Reshaping a minibinder against a polyketide cyclase

The target is a polyketide cyclase from Agrococcus.

Target sequence: MATDLRFRSVWRIPAERDAVRAVLGDVDGYAEWWPSILDAALANHDSGARGGHLVVRWPRAGALRLRLAPMSSADDVLAARVSGDLLGWCSWHLSTDAAGGTCVVLQQHVLLRRGALRALARIAPRRLRTDHAAVMRAGEAGLVAHIAR

Starting binder sequence: MSEEIRERVKKKIKEAEEIGPEEYLELVEKAVEEGKLSEEEEEEAYDAFTKAMMAADVFEQIETGEITGSEPNLKIFLEILNNLEEYIKKLKS

Predicted structure:
Amino acid sequence: MATDLRFRSVWRIPAERDAVRAVLGDVDGYAEWWPSILDAALANHDSGARGGHLVVRWPRAGALRLRLAPMSSADDVLAARVSGDLLGWCSWHLSTDAAGGTCVVLQQHVLLRRGALRALARIAPRRLRTDHAAVMRAGEAGLVAHIAR
Amino acid sequence: MSEEIRERVKKKIKEAEEIGPEEYLELVEKAVEEGKLSEEEEEEAYDAFTKAMMAADVFEQIETGEITGSEPNLKIFLEILNNLEEYIKKLKS
Repeated sequence: MATDLRFRSVWRIPAERDAVRAVLGDVDGYAEWWPSILDAALANHDSGARGGHLVVRWPRAGALRLRLAPMSSADDVLAARVSGDLLGWCSWHLSTDAAGGTCVVLQQHVLLRRGALRALARIAPRRLRTDHAAVMRAGEAGLVAHIAR
Repeated sequence: MSEEIRERVKKKIKEAEEIGPEEYLELVEKAVEEGKLSEEEEEEAYDAFTKAMMAADVFEQIETGEITGSEPNLKIFLEILNNLEEYIKKLKS
């Protein structure tokens, strides 16, 4: 029985790719524009052992506490490994659309480590996906509003 | 990149998929409870798994044409998958 989940979200941002990439790469700023993110920071360590963290408000499961390990990336890709309440990885793939805006494809593949989330996935898998979609829609809207300023 | 390396990566992905993520998580948790892994070693075991998940996902996306552009270094994928195999053996011993 699989406990892993895959998500794919598409954001369309009316801004140039480099501007969008700069905002998405600034994890410290995520809580400023992404309503579901309660706290975010990318830690600087002289040893380099720890990455960043996110605290994400999940509608029916309280706060998810995650650690991020940013990975090497290309001009059109940002990626991070995720640990904590989830275990896996995520990426942003950026491309320029015909109107000069940016299409951002978010991909996530995660294991649910917290038992309450695993139980929810077994009992109400559609609600889990609806909650995730709500977090993603709020992120898209928040980013659009943030970049317009 | 040779077809031989590509086939080796495919084989290792299939072998890694034989252990499910739930089973792997349980093995790691048990090893920690038994004192066989430190906190650092626990994180390394999780890291090995997430790297393998990512490598398998990216390989599949390239194979299906879902993403294009840069050619992956298949030897790196093989190293990641071999490392996970070593952790699975250690955790099951």

Every structure and outcome here is a computed prediction, not a measurement.

Problem: What does Pro21→Tyr + Met54→Thr do to the starting binder, the first baseline?

Solution: The design is predicted to bind far more weakly. Pro21, in the binder's second helix, lay against target Asp4 and Leu111, while Met54, in the third, covered target Met71 and Trp89. Threonine may be too short for that greasy patch, but with no reliable pose, neither substitution can be singled out.

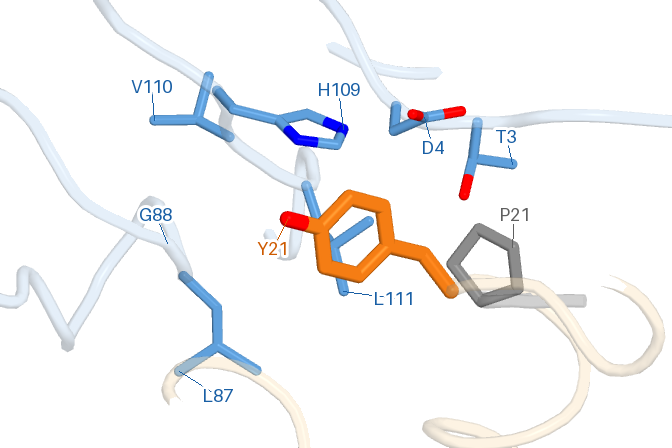
Pro21→Tyr overlaid on the earlier pose near target Asp4 and Leu111, with the old side chain gray, the new orange and target residues blue. Only one of the repeated predictions is pictured each time, with dashes for its possible hydrogen bonds; the text counts only contacts that most of the models share.

Problem: How does Tyr46→Lys + Asp47→Glu, in the third helix, fare?

Solution: The modelled interface deteriorates sharply, leaving the binder's placement uncertain. Tyr46 rested on target Leu87 and Arg113, and Asp47 formed a salt bridge with target Arg81. Glutamate keeps the charge, but its extra length may spoil that pairing.

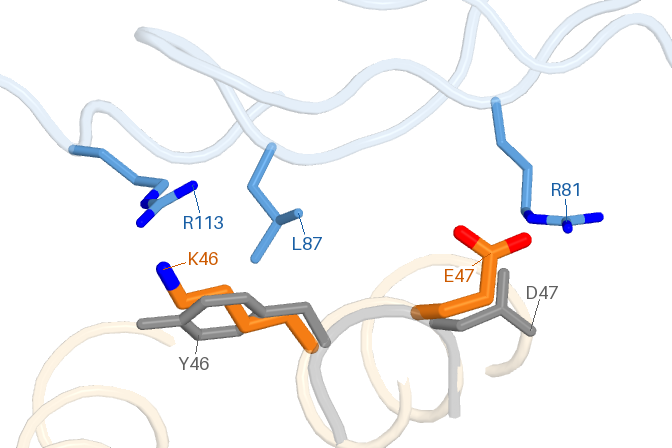
Tyr46→Lys + Asp47→Glu overlaid on the earlier pose near target Arg81, Leu87 and Arg113.

Problem: What follows from Arg6→Lys + Met54→Tyr?

Solution: This is a better predicted binder and becomes the baseline. Binder position 6, in the first helix, has no lasting target contact either way. Tyr54 keeps methionine's contacts with target Met71 and Trp89 and adds Ala79, suggesting that a broad ring suits this patch. Binder Tyr46 also gains a hydrogen bond to target Arg113.

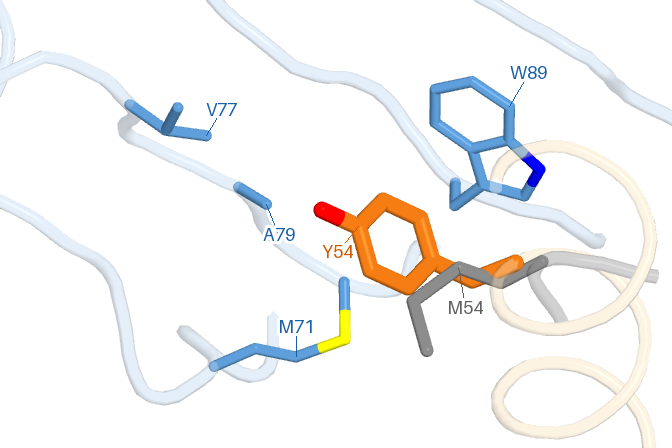
Met54→Tyr beside target Met71, Ala79 and Trp89.

Problem: Where does Leu25→Lys + Asp57→Asn rank?

Solution: It ranks far lower, with no dependable pose. Leu25 lay on target Leu87 and Leu111, an awkward setting for a charge. Asp57 paired with target Arg6 and hydrogen-bonded to Trp89 and His109, and neutral asparagine cannot keep the salt bridge. Either substitution could be responsible.

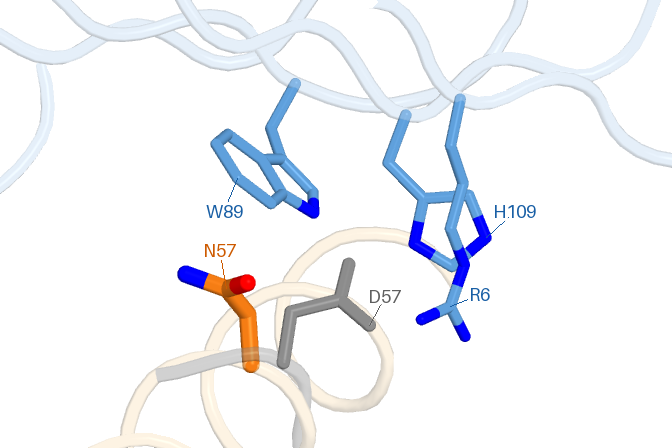
Asp57→Asn among target Arg6, Trp89 and His109.

Problem: What is the effect of Met53→Ile + Ile67→Val?

Solution: Predicted binding is weaker. Met53 lay over target Gly88 and His109, whereas Ile53 touches His109 and Leu111. Nearby, binder Thr50 loses its packing on target Arg81, and binder Tyr54 leaves target Ala79, so the branched side chain may seat the helix less well. Binder loop position 67 merely loses a faint touch on target His93.

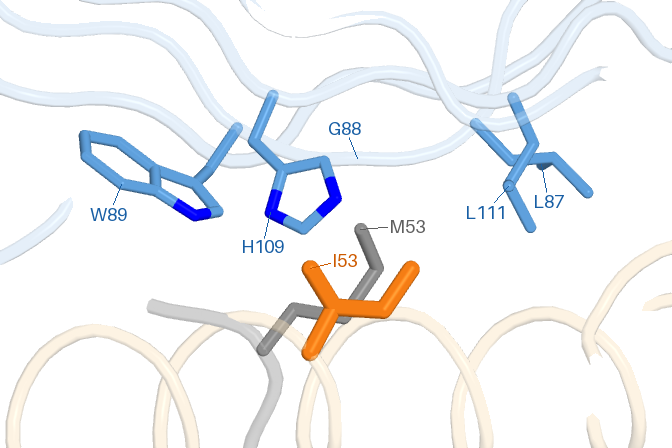
Met53→Ile near target Gly88, His109 and Leu111.

Problem: How does Tyr46→Asp + Met53→Asn compare with the baseline?

Solution: It is a much poorer predicted binder, and its pose is unresolved. Short polar side chains probably cannot replace the cover that Tyr46 gave target Leu87 and Arg113, or that Met53 gave target Gly88 and His109.

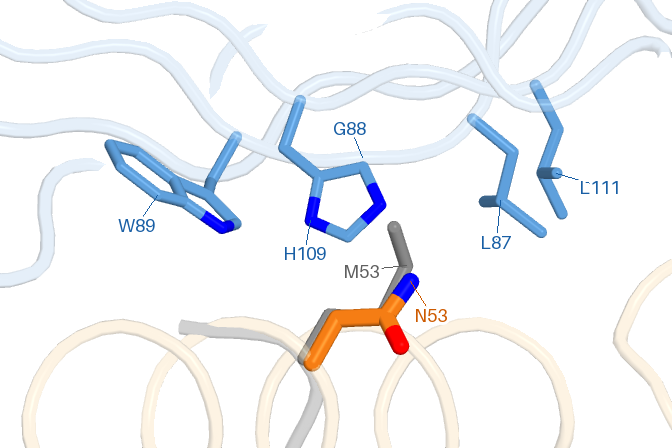
Met53→Asn overlaid near target Gly88, Trp89 and His109.

Problem: What happens with Glu43→Val + Ile67→Ser?

Solution: The ranking is essentially unchanged, so the baseline stays. Glu43, in the third helix, formed a salt bridge with target Arg67, which valine only grazes. Binder Ser67 makes no lasting contact. The bridge seems dispensable, although a new hydrogen bond from binder Thr50 to target Arg81 may offset its loss.

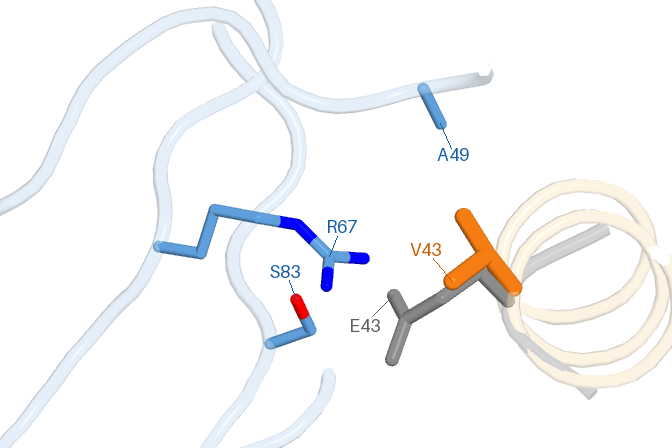
Efter Glu43→Val, the binder's side chain near target Ala49, Arg67 and Ser83.

Problem: What does Pro21→Asn + Glu60→Asn do?

Solution: The modelled interface improves, making this the baseline. Asn21 keeps proline's contact with target Leu111 and hydrogen-bonds to target Asp4, which proline cannot do. Binder position 60 stays out of steady contact, so Asn21 is the likelier cause. Binder Phe49 also settles on target Leu87, and binder Thr50 hydrogen-bonds to target Arg81.

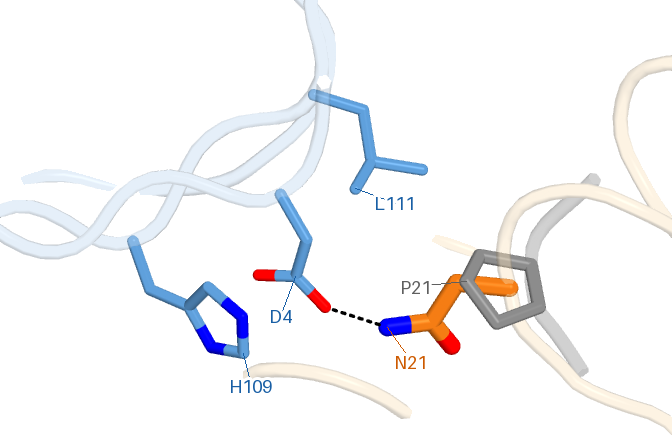
Pro21→Asn beside target Asp4, His109 and Leu111.

Problem: How does Glu22→Ser + Tyr54→Phe fare?

Solution: The design is predicted to bind more weakly. Glu22, in the second helix, hydrogen-bonded to target Thr3 and paired with Arg118, while serine only rests on target Met1. Phe54 keeps target Met71 and Trp89 but loses Ala79, perhaps because it lacks the reach of tyrosine's hydroxyl. Both losses may count.

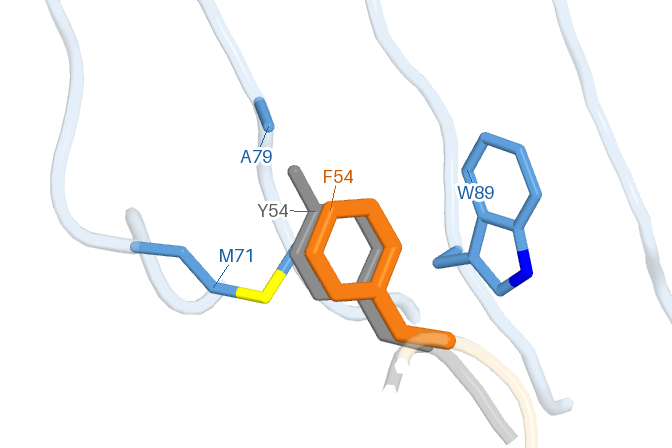
Tyr54→Phe near target Met71, Ala79 and Trp89.

Problem: What comes of Asn21→Tyr + Tyr46→Thr?

Solution: The design ranks much lower. Tyr21 lies against target His109 and Leu111 but gives up the hydrogen bond to Asp4. Thr46 still touches target Leu87 but no longer reaches Arg113. Both designs containing Tyr21 fare badly, hinting that a large ring fits poorly there, though neither tests it alone.

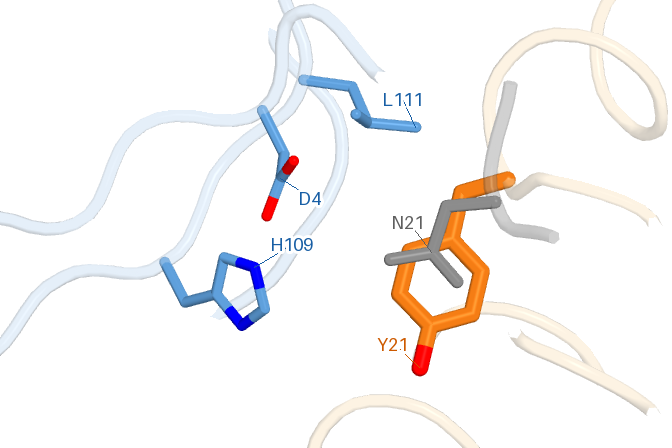
Asn21→Tyr near target Asp4, His109 and Leu111.

Problem: What is predicted for Thr50→Leu + Tyr54→Leu?

Solution: Binding is expected to be far weaker, and no trustworthy pose emerges. Thr50 fitted against target Arg81, Leu87 and Gly88, hydrogen-bonding to the arginine. Leucine is bulkier and cannot make that bond. At binder position 54, it probably spans target Met71, Ala79 and Trp89 less well than tyrosine.

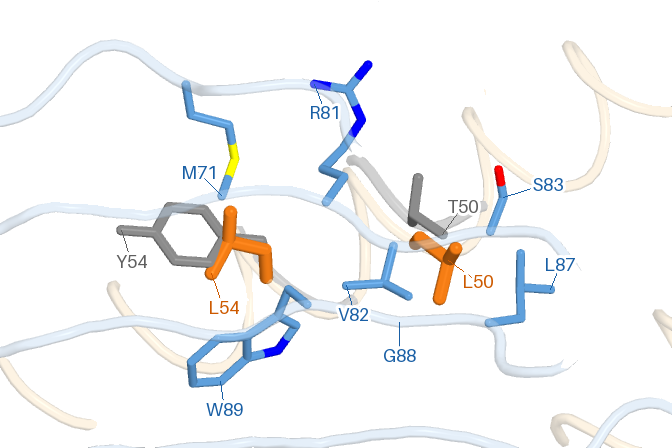
Thr50→Leu + Tyr54→Leu overlaid on the earlier pose near target Met71, Arg81, Gly88 and Trp89.

Problem: How does the interface respond to Leu25→Tyr + Glu42→Phe?

Solution: The modelled interface deteriorates badly, with no settled placement. Tyrosine may be too large for Leu25's spot against target Leu87 and Leu111. Phenylalanine, meanwhile, removes the charge that let Glu42 pair with target Arg113.

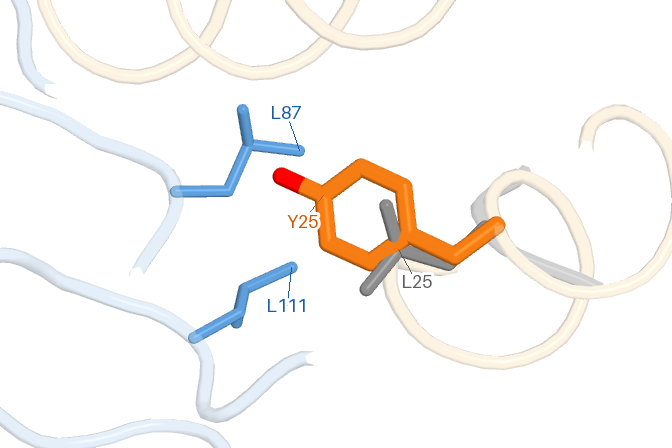
Leu25→Tyr overlaid on the earlier pose near target Leu87 and Leu111.

Problem: What does Asp47→Phe + Lys51→Arg do?

Solution: It gives a far poorer predicted binder, in a shifted pose. Phe47 trades the salt bridge with target Arg81 for packing on Arg81, Val82, Ser83, Leu87 and Gly88, plus a backbone hydrogen bond to Trp89. Binder position 51 moves from target Arg81 to Trp89. The new contacts apparently fail to repay the losses, which include binder Tyr46's hydrogen bond to target Arg113.

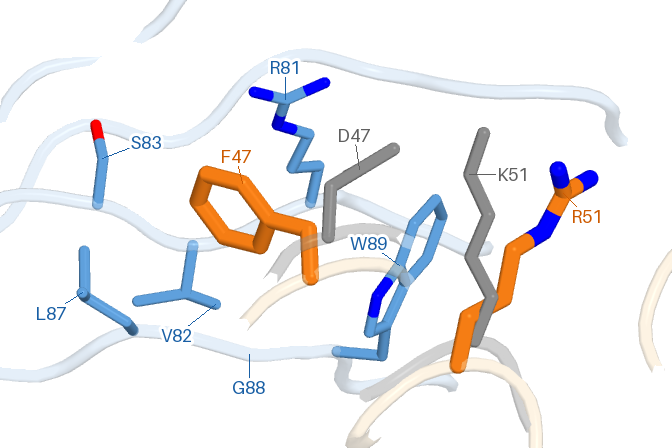
Asp47→Phe + Lys51→Arg near target Arg81, Leu87 and Trp89, with the old binder overlaid on the new pose.

Problem: What results from Leu25→Val + Glu44→Ala?

Solution: The design is predicted to bind more tightly and becomes the baseline. Where leucine pressed on target Leu87 and Leu111, Val25 only brushes them and Arg113. Binder position 44 has no steady contact before or after. Binder Met53 now reaches target Trp89, so less bulk may let the helices settle, but the contacts do not clearly explain the gain.

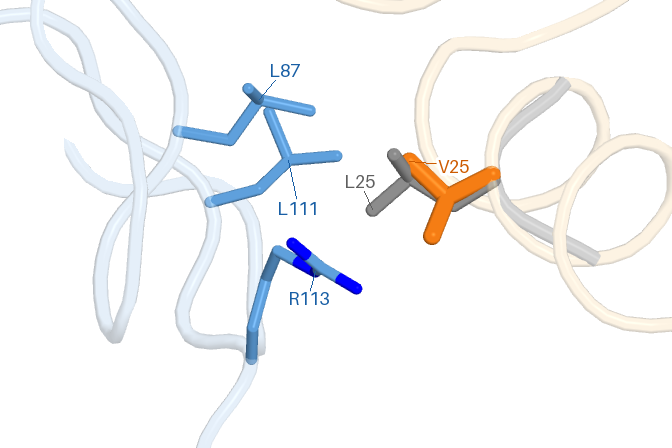
Leu25→Val near target Leu87, Leu111 and Arg113.

Problem: Where does Glu29→Ser + Met53→Glu rank?

Solution: It falls far below the baseline and yields no credible pose. Glu29, in the second helix, only skimmed target Arg113, whereas Met53 lay on target Trp89 and His109. Burying a charge in methionine's place is the likelier problem.

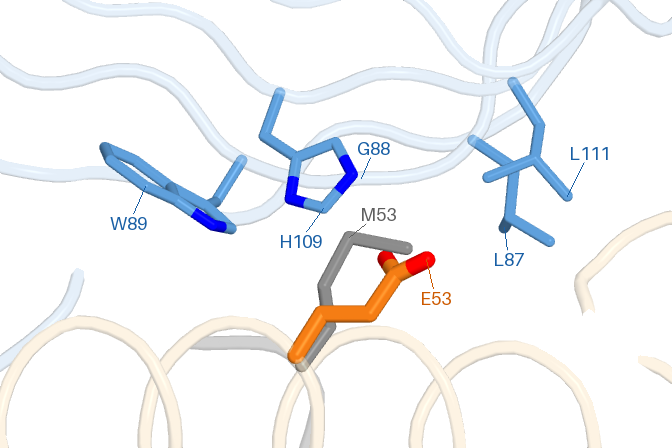
Met53→Glu overlaid on the earlier pose near target Gly88, Trp89 and His109.

Problem: What is the effect of Tyr46→Ile + Lys51→Asp?

Solution: Predicted binding weakens greatly, and the pose is uncertain. Isoleucine cannot make Tyr46's hydrogen bond to target Arg113. Lys51 lay against target Arg81 despite their like charges, so aspartate might look attractive, but it lacks lysine's long chain for packing. Their separate effects are unknown.

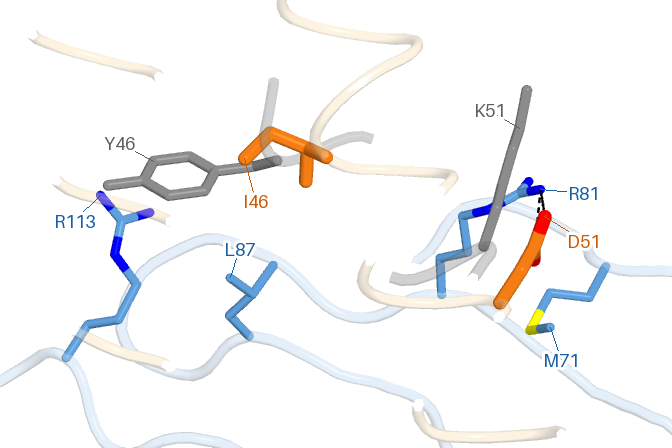
Tyr46→Ile + Lys51→Asp near target Arg81, Leu87 and Arg113.

Problem: How does Glu22→Gln + Asp47→Asn fare?

Solution: It ranks about level, and the baseline is kept. Gln22 loses the hydrogen bond to target Thr3 and just grazes Ala2. Asn47 replaces the salt bridge to target Arg81 with a hydrogen bond and packing, suggesting that size and polarity matter more there than charge.

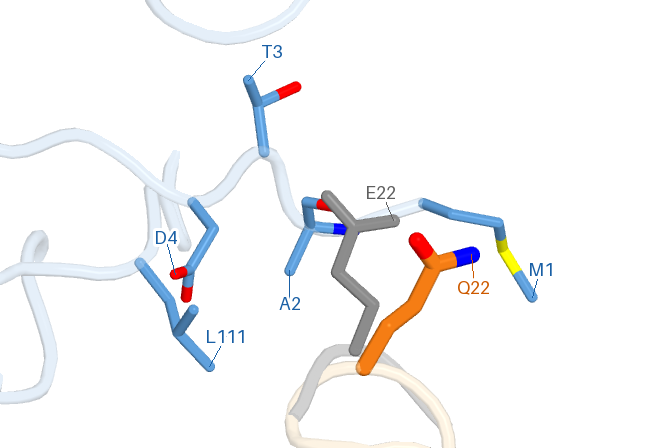
Glu22→Gln near target Ala2, Thr3 and Asp4.

Problem: What happens with Tyr46→Lys + Phe49→Leu?

Solution: The modelled interface improves, and both substitutions are kept. Lys46 retains target Leu87 but releases Arg113, while Leu49 only brushes target Leu87 and Leu111, where phenylalanine packed. Binder Glu22 now forms salt bridges with target Arg113 and Arg118, and binder Val25 rests on Arg113. Removing the rings may let that arginine find new partners. The earlier setback with Lys46 may therefore reflect Glu47 or the different background.

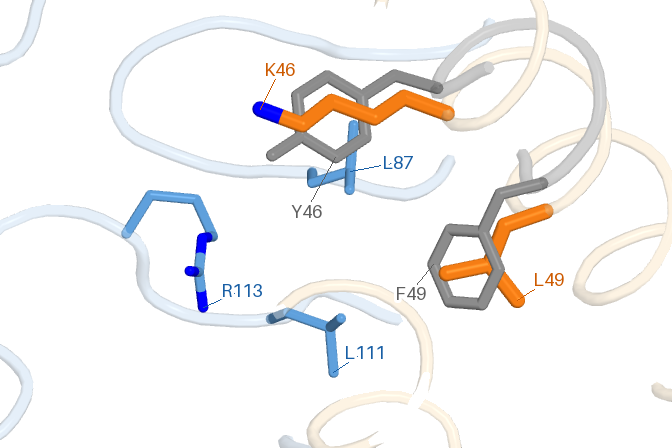
Tyr46→Lys + Phe49→Leu near target Leu87, Leu111 and Arg113.

That design is the best overall and a far better predicted binder than the start. It carries Arg6→Lys + Pro21→Asn + Leu25→Val + Glu44→Ala + Tyr46→Lys + Phe49→Leu + Met54→Tyr + Glu60→Asn.

Final binder sequence: MSEEIKERVKKKIKEAEEIGNEEYVELVEKAVEEGKLSEEEEEAAKDALTKAMYAADVFNQIETGEITGSEPNLKIFLEILNNLEEYIKKLKS

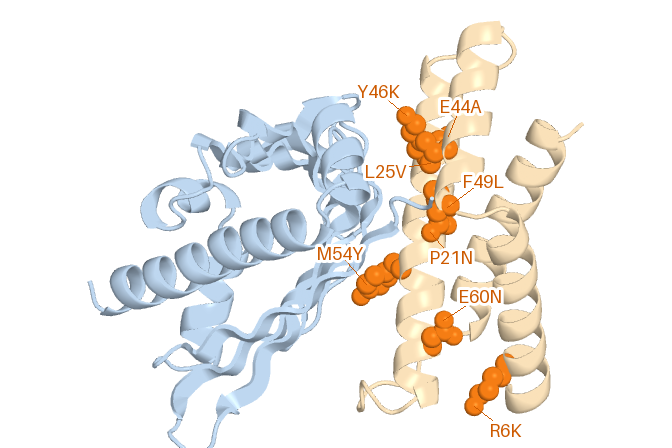
The final complex, with the target pale blue, the binder pale orange and side chains that differ from the start as orange spheres.

Although every substitution was tested in a pair, the predictions favor a recognizable pattern. The binder's third helix lies on the target's strands, with tyrosine at 54 over target Met71, Ala79 and Trp89, and flexible methionine at 53 over target Gly88 and His109. Binder Asp57 pairs with target Arg6 and hydrogen-bonds to Trp89 and His109, while binder Gln61 bonds to target Gln107. Target Arg81 is best met by aspartate or asparagine at 47, threonine at 50 and lysine at 51.

On the second helix, the predictions favor asparagine at 21 for target Asp4, compact valine at 25, and glutamates at 22 and 29 for target Arg113, with Glu22 also reaching Arg118. Near target Leu87, lysine at 46 with leucine at 49 is preferred to the original rings. They argue against large rings at binder positions 21, 25 and 47, polar or branched residues at 53, smaller side chains at 54, and short replacements at 46.